# Mutational analysis of a minibinder against methyltransferase H

The target is ribosomal RNA large subunit methyltransferase H from Pseudomonas putida.

Target sequence: MRLRLIAVGSRMPKWVEEGWHEYAKRLPAELSLELVEIPLNTRGKNADVARLIRQEGEAMLSKVQPGERIVTLEVHGKPWSTEQLATELDRWRLDARTVNLMVGGPEGLAPEVCARAEQRWSLSPLTLPHPLVRILIGEQIYRAWTVLSGHPYHK

Starting binder sequence: DNDEIKELEEVIEELEEAIERIKRELKKGDLSEAEREQYMAILEVLEEMILPLKKRLEEMMKKEKQ

All structures and outcomes here are computed predictions, and none has been confirmed by experiment.

## 1. Glu35 to Met

The starting binder is the first template, meaning the best design so far, on which mutations are made. Its Glu35, in helix 2, rests against target Pro79 and is changed to Met. In complex with the target, the variant is predicted to be affinity-neutral, and the template stays. The position of Met35 is uncertain, so there is no telling whether it keeps the proline contact.

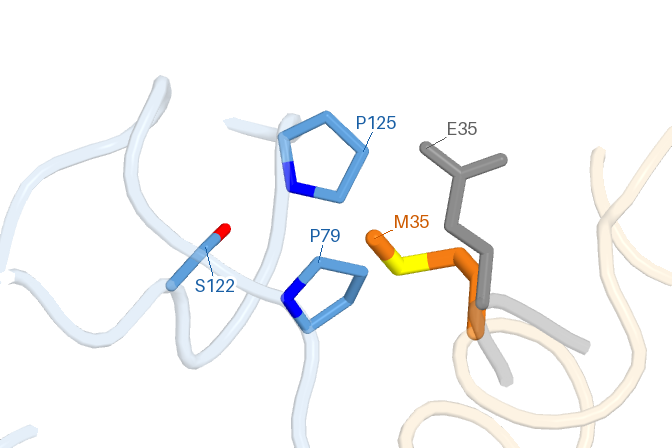
Glu35 to Met is shown with target Pro79, Ser122 and Pro125, with the old side chain in gray, the new one in orange and target residues in blue. Only one of the repeated predictions is pictured each time, with dashes for its possible hydrogen bonds; the text follows the consensus of the predictions, so the two can differ.

## 2. Glu25 to Arg

Binder Glu25, which lies against target Leu126 from helix 1, becomes Arg. Applied to the template, this charge reversal is computed to be binding-neutral and is not kept. Arg25 cannot be placed reliably, but the result suggests that the sign of the charge matters little here.

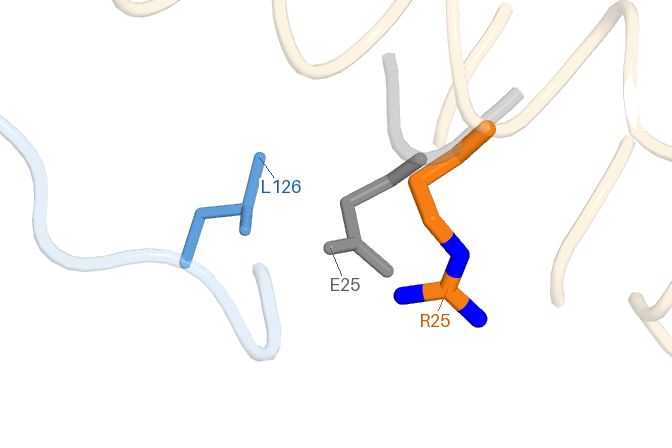
Glu25 to Arg is shown beside target Leu126.

## 3. Glu7 to Gly and Glu14 to Tyr

In binder helix 1, Glu7, which grazes target Pro13, becomes Gly, and Glu14, which contacts target Pro129, becomes Tyr. Following these mutations, the modelled complex shows impaired binding, and the pair is dropped. Neither new residue has a well-defined position. Glycine may destabilize the helix, or tyrosine may fit poorly beside target Pro129, but the effects cannot be separated.

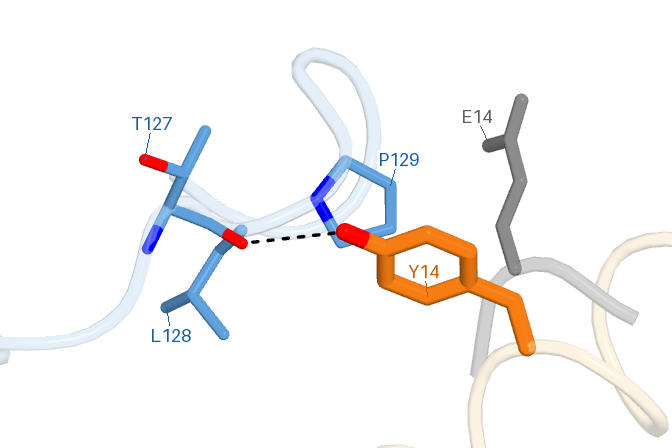
Glu14 to Tyr is shown with target Thr127, Leu128 and Pro129.

## 4. Arg56 to Leu

Binder Arg56, in helix 2, forms a salt bridge with target Glu18 but also lies near the positive charge of target Lys14. Taken on its own, Arg56 to Leu appears binding-neutral in the prediction, and the template is retained. The placement of Leu56 is unresolved. Removing the charge plausibly removes an attraction and a repulsion that roughly cancel.

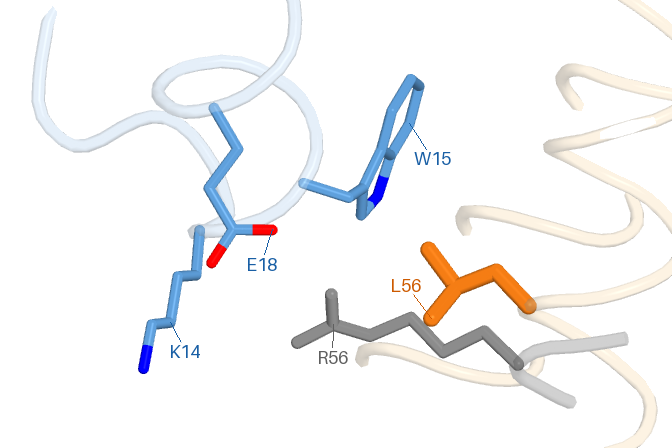
Arg56 to Leu is shown with target Lys14, Trp15 and Glu18.

## 5. Val11 to Gln and Leu53 to Phe

Binder Val11 in helix 1 and Leu53 in helix 2 both lean on target Trp15. The variant with Gln and Phe in their places is predicted to preserve affinity and is not carried forward. Phe53 still meets the tryptophan, whereas Gln11 only brushes target Pro13. Both mutations may be tolerated, or one may offset the other.

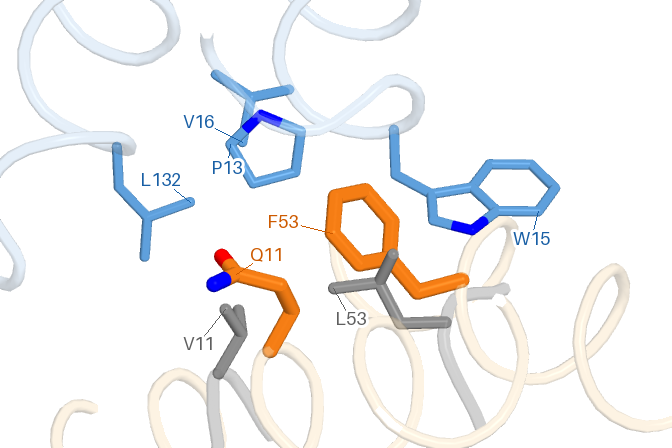
Val11 to Gln and Leu53 to Phe are shown with target Pro13, Trp15, Val16 and Leu132.

## 6. Ala18 to Phe

Binder Ala18, in helix 1, makes no consistent contact with the target. Applied to the template, Ala18 to Phe is predicted to favor binding, and this design becomes the template.

The new ring nestles against target Leu128, Pro129 and Leu132, probably burying a hydrophobic patch that the methyl group of alanine cannot reach. Helix 2 contacts also shift: binder Glu35 meets target Pro125, binder Glu37 hydrogen-bonds to the backbone of target Thr82, and binder Glu48 hydrogen-bonds to target Tyr23. Binder Gln38 loses its bond to the backbone of target Leu123.

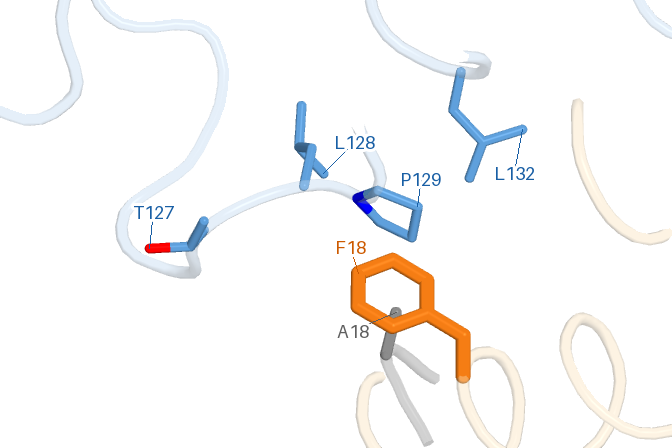
Ala18 to Phe is shown with target Thr127, Leu128, Pro129 and Leu132.

## 7. Glu37 to Arg

Binder Glu37, now hydrogen-bonded from helix 2 to the backbone of target Thr82, becomes Arg. Following this mutation, the complex shows severely impaired predicted binding, so Glu37 stays. Arg37 has no reliable conformation. Glutamate can accept a hydrogen bond from a backbone amide, whereas the longer, positive arginine side chain is a donor and probably cannot fill that role.

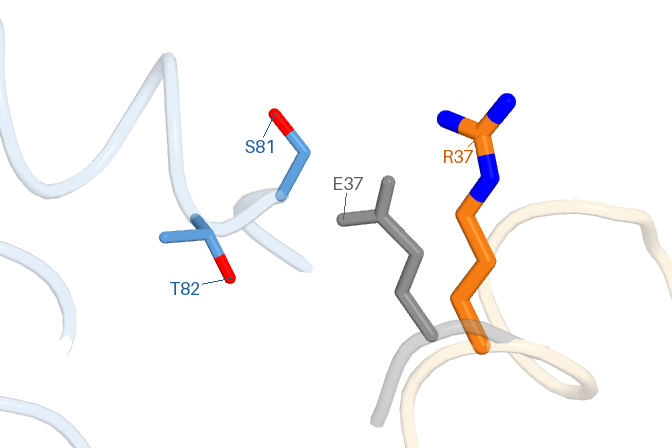
Glu37 to Arg is shown with target Ser81 and Thr82.

## 8. Pro52 to Lys

Binder Pro52 sits within helix 2 and has no stable partner on the target. Taken on its own, Pro52 to Lys appears to favor binding in the model, and it joins the template.

Lys52 forms a salt bridge with target Glu22. In addition, binder Phe18 now reaches target Leu126, and binder Tyr39 hydrogen-bonds to the backbone of that leucine. The gain may come from the charge pair, from removing a proline that interrupts helical hydrogen bonding, or from both.

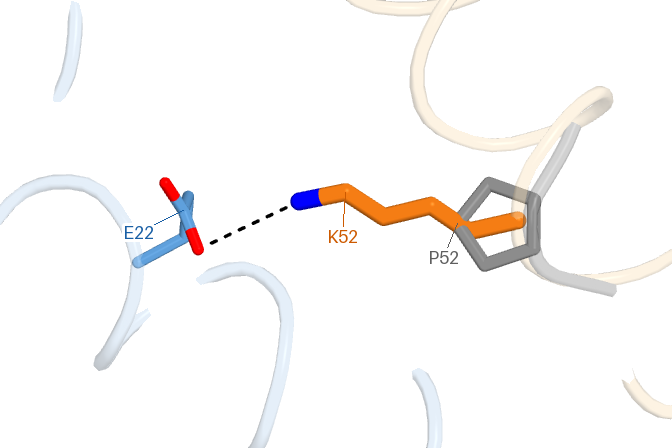
Pro52 to Lys is shown with target Glu22.

## 9. Ile42 to Thr and Arg56 to Gln

In binder helix 2, Ile42, which in this template contacts target Leu136, becomes Thr, and Arg56, paired with target Glu18, becomes Gln. The variant is computed to be affinity-enhancing, and both mutations enter the template.

Thr42 keeps the leucine contact, Gln56 replaces the salt bridge with a hydrogen bond to the same glutamate, and binder Ala34 comes to rest on target Pro79. Glutamine may retain a polar link without placing positive charge near target Lys14, although neither mutation can be credited separately.

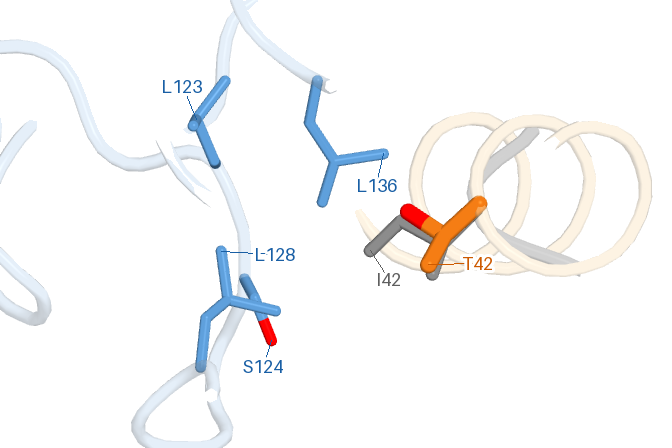
Ile42 to Thr is shown with target Leu123, Ser124, Leu128 and Leu136.

## 10. Ala41 to Asn and Glu48 to Ser

Also in binder helix 2, Ala41, which only skims target Glu139, Gln140 and Arg143, becomes Asn. Binder Glu48, by now in marginal contact with target Tyr23, becomes Ser. For the binder in complex with the target, the pair is predicted to enhance affinity, and the design becomes the template.

Asn41 hydrogen-bonds to target Thr82 and lies along target Arg143, while Ser48 makes no lasting contact. Binder Glu37 also gains contact with target Ser81. The reach of asparagine into this polar region is a plausible explanation, but its contribution is not isolated.

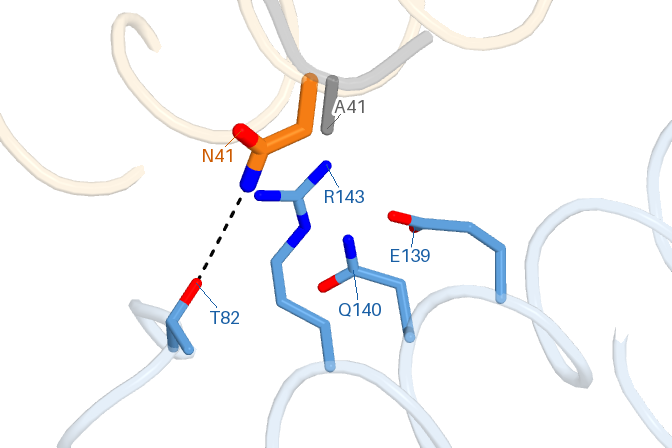
Ala41 to Asn is shown with target Thr82, Glu139, Gln140 and Arg143.

## 11. Glu37 to Asn

Binder Glu37 now rests on target Ser81 and hydrogen-bonds to the backbone and side chain of target Thr82. Applied to the template, Glu37 to Asn is modelled as binding-neutral and is not adopted. Asn37 reproduces these contacts, and binder Gln38 gains packing against target Trp80. Hydrogen bonding therefore seems to matter more at position 37 than negative charge.

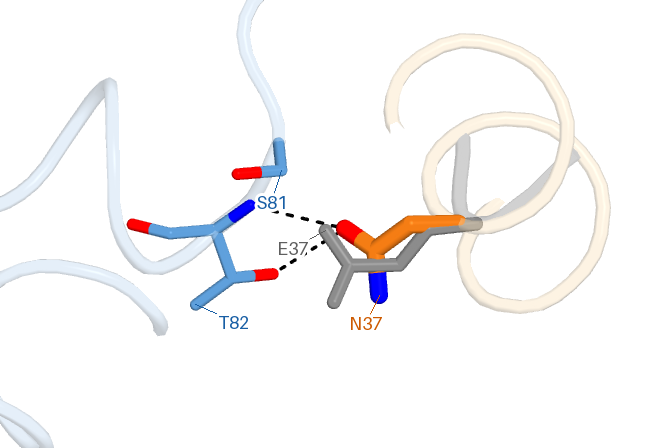
Glu37 to Asn is shown with target Ser81 and Thr82.

## 12. Ser32 to His

Binder Ser32, in the loop between the helices, lightly touches target Pro79 and is changed to His. Following this mutation, the complex shows essentially unchanged predicted binding, and the template stands. His32 finds no regular partner, and binder Arg21 loses contact with target Leu126. The loop position appears to contribute little to the interface.

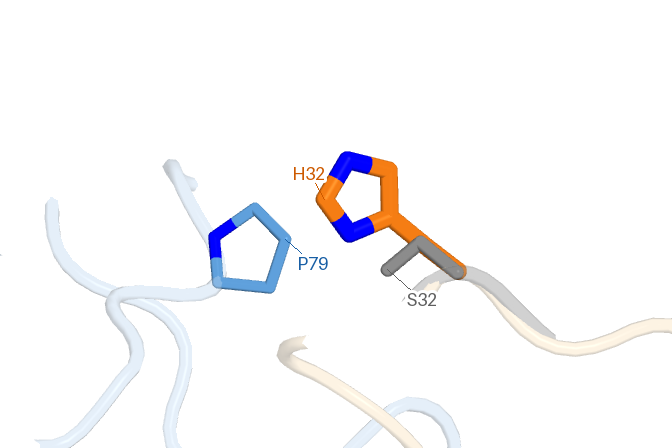
Ser32 to His is shown near target Pro79.

## 13. Glu35 to Gln and Leu53 to Val

In binder helix 2, Glu35, which lies against target Pro79 and Pro125, becomes Gln, and Leu53, now only grazing target Trp15, becomes Val. Taken together, the mutations appear to disfavor binding in the prediction and are discarded. Each new residue keeps the contacts of the old, but binder Phe18 loses its packing against target Leu132. That loss may contribute, though this design does not show which mutation is responsible.

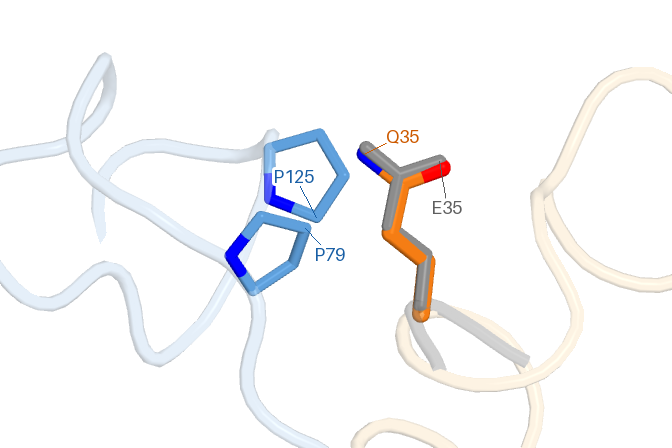
Glu35 to Gln is shown with target Pro79 and Pro125.

## 14. Leu53 to Val

Binder Leu53, at the edge of target Trp15, is changed to Val alone. The variant is computed to be affinity-lowering, so Leu53 stays. Val53 makes the same glancing contact, so the contacts do not explain the loss. Valine is shorter and branches next to the backbone, and it may support the helix less well than leucine or the phenylalanine of design 5.

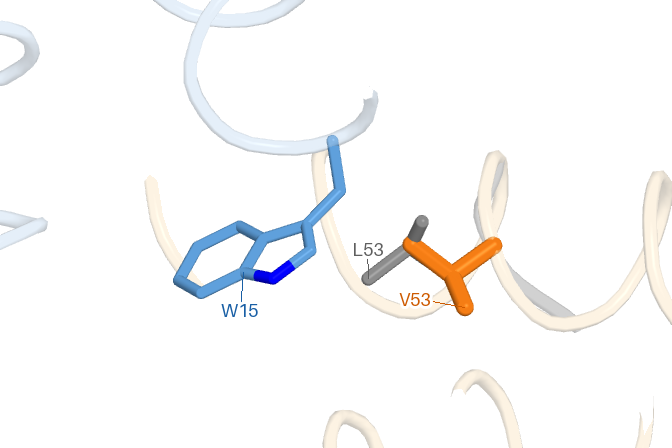
Leu53 to Val is shown beside target Trp15.

## 15. Ile22 to Met

Binder Ile22, in helix 1, just reaches target Leu126 and is replaced with Met. In complex with the target, the variant is expected to have reduced affinity, and it is set aside. Met22 touches the leucine just as lightly, so the interface offers no clear cause. Isoleucine may fit better within the binder itself.

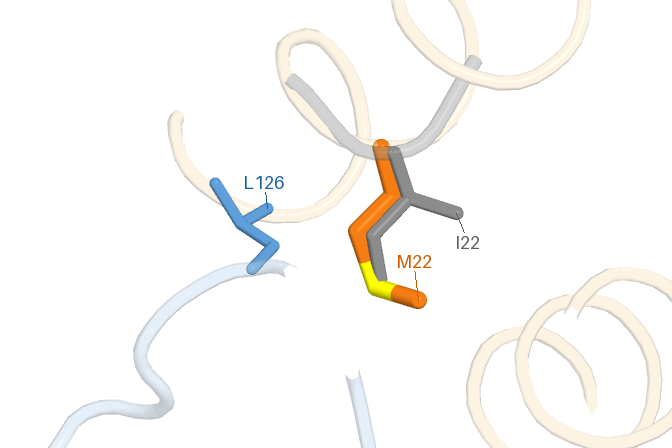
Ile22 to Met is shown beside target Leu126.

## 16. Glu35 to Gln

Binder Glu35, in contact with target Pro79 and Pro125, becomes Gln with no accompanying mutation. Applied to the template, the change is predicted to be binding-neutral and is not kept. Gln35 stays against the prolines, although binder Arg21 loses contact with target Leu126. Together with design 14, this points to Leu53 to Val as the likely source of the loss in design 13.

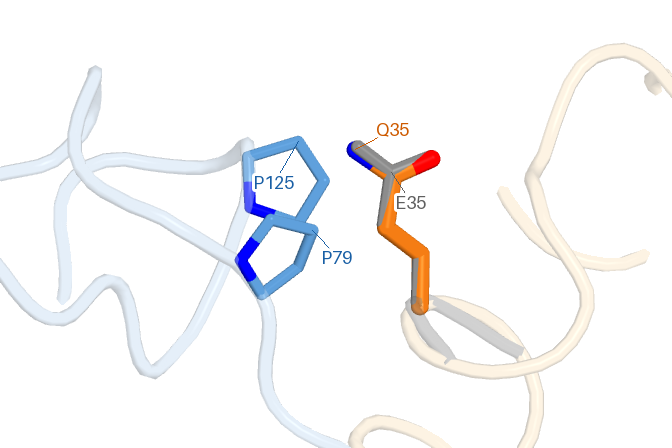
Glu35 to Gln is shown alongside target Pro79 and Pro125.

## 17. Glu37 to Gln and Gln38 to Lys

Binder Glu37, which contacts target Ser81 and hydrogen-bonds to target Thr82, becomes Gln. Its helix 2 neighbor Gln38, which lies against target Pro79 and Leu123 and hydrogen-bonds to the target backbone at Trp80 and Ser122, becomes Lys. Following these mutations, the modelled complex shows greatly impaired binding, and the template is retained.

Gln37 no longer engages the target. Lys38 bonds to the target backbone at Trp80, Ser122 and Leu123 but lacks the former packing. Binder Ala34 also loses contact with target Pro79 and Ser81, as does binder Arg21 with target Leu126. Losing the link to target Thr82 is a plausible cause, consistent with design 7, but either mutation could be responsible.

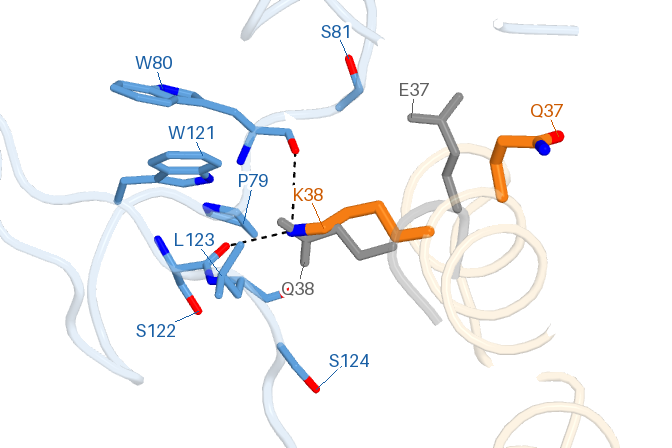
Glu37 to Gln and Gln38 to Lys are shown with target Pro79 through Ser81 and Trp121 through Ser124.

## 18. Glu20 to Gly and Glu35 to Gln

Binder Glu20, in helix 1 with no persistent target contact, becomes Gly, while binder Glu35, against target Pro79 and Pro125, again becomes Gln. Taken as a pair, the mutations appear binding-neutral in the model, and neither is adopted. Gly20 remains off the interface, and Gln35 keeps the proline contacts. Given design 16, glycine seems to be tolerated at position 20.

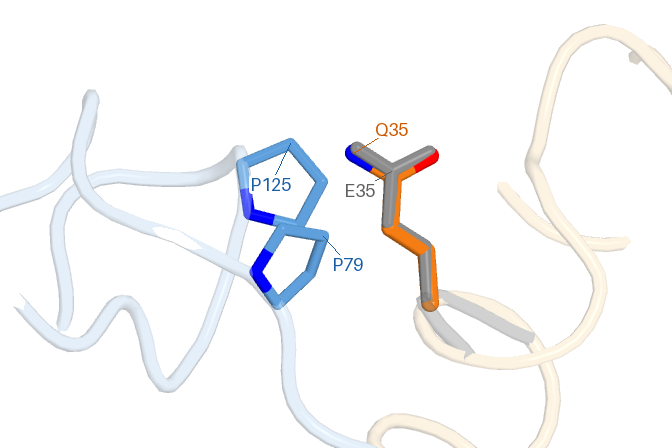
Glu35 to Gln is shown next to target Pro79 and Pro125.

## 19. Met61 to Ile

Binder Met61, near the end of helix 2, has no sustained contact with the target and is changed to Ile. The variant is predicted to be affinity-preserving, and the template is unchanged. Ile61 likewise stays clear of the target, which probably explains the lack of effect.

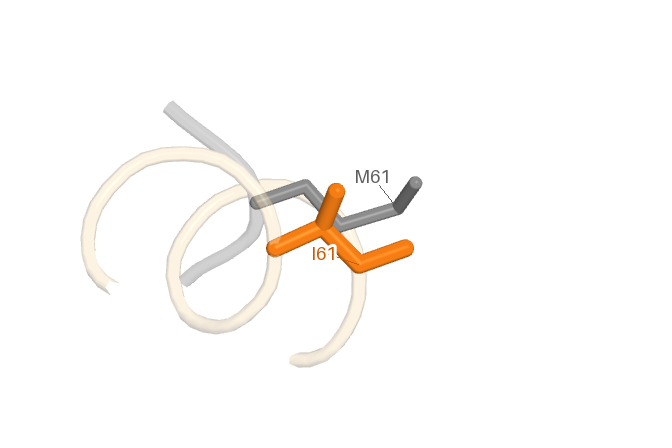
Met61 to Ile is shown with no target residue close enough to be drawn.

## The final design and what the target favors

Design 10 is the best overall, with far better predicted binding than the starting binder and a confidently modelled interface. It carries Ala18 to Phe, Ala41 to Asn, Ile42 to Thr, Glu48 to Ser, Pro52 to Lys and Arg56 to Gln.

Final binder sequence: DNDEIKELEEVIEELEEFIERIKRELKKGDLSEAEREQYMNTLEVLESMILKLKKQLEEMMKKEKQ

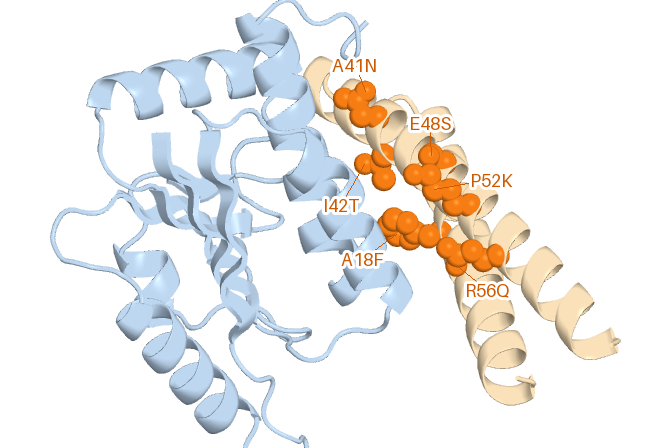
The final complex is shown with the target in pale blue, the binder in pale orange and the side chains that differ from the start as orange spheres.

The predictions favor a large hydrophobic side chain at binder position 18, where Phe covers target Leu126, Leu128, Pro129 and Leu132. Binder Val11, Tyr39, Val45, Leu46 and Met49 extend this nonpolar surface over target Trp15, Pro125, Leu132, Ile135 and Leu136, although none is tested individually.

At the polar edges, the predictions favor a hydrogen-bond acceptor at binder position 37, Glu or Asn, that engages target Thr82, with binder Gln38 alongside to pack and bond to the target backbone. They also favor Lys over Pro at binder position 52, opposite target Glu22. Binder Asn41 with Ser48, and Thr42 with Gln56, are supported only as pairs. The mutations tried at binder positions 20, 25, 32, 35 and 61 appear to make little difference in themselves.

The predictions argue against Arg at binder position 37, Gln37 combined with Lys38, and Gly7 combined with Tyr14. They also disfavor Met at position 22 and Val at position 53, where even these conservative changes at the margin of the interface weaken predicted binding.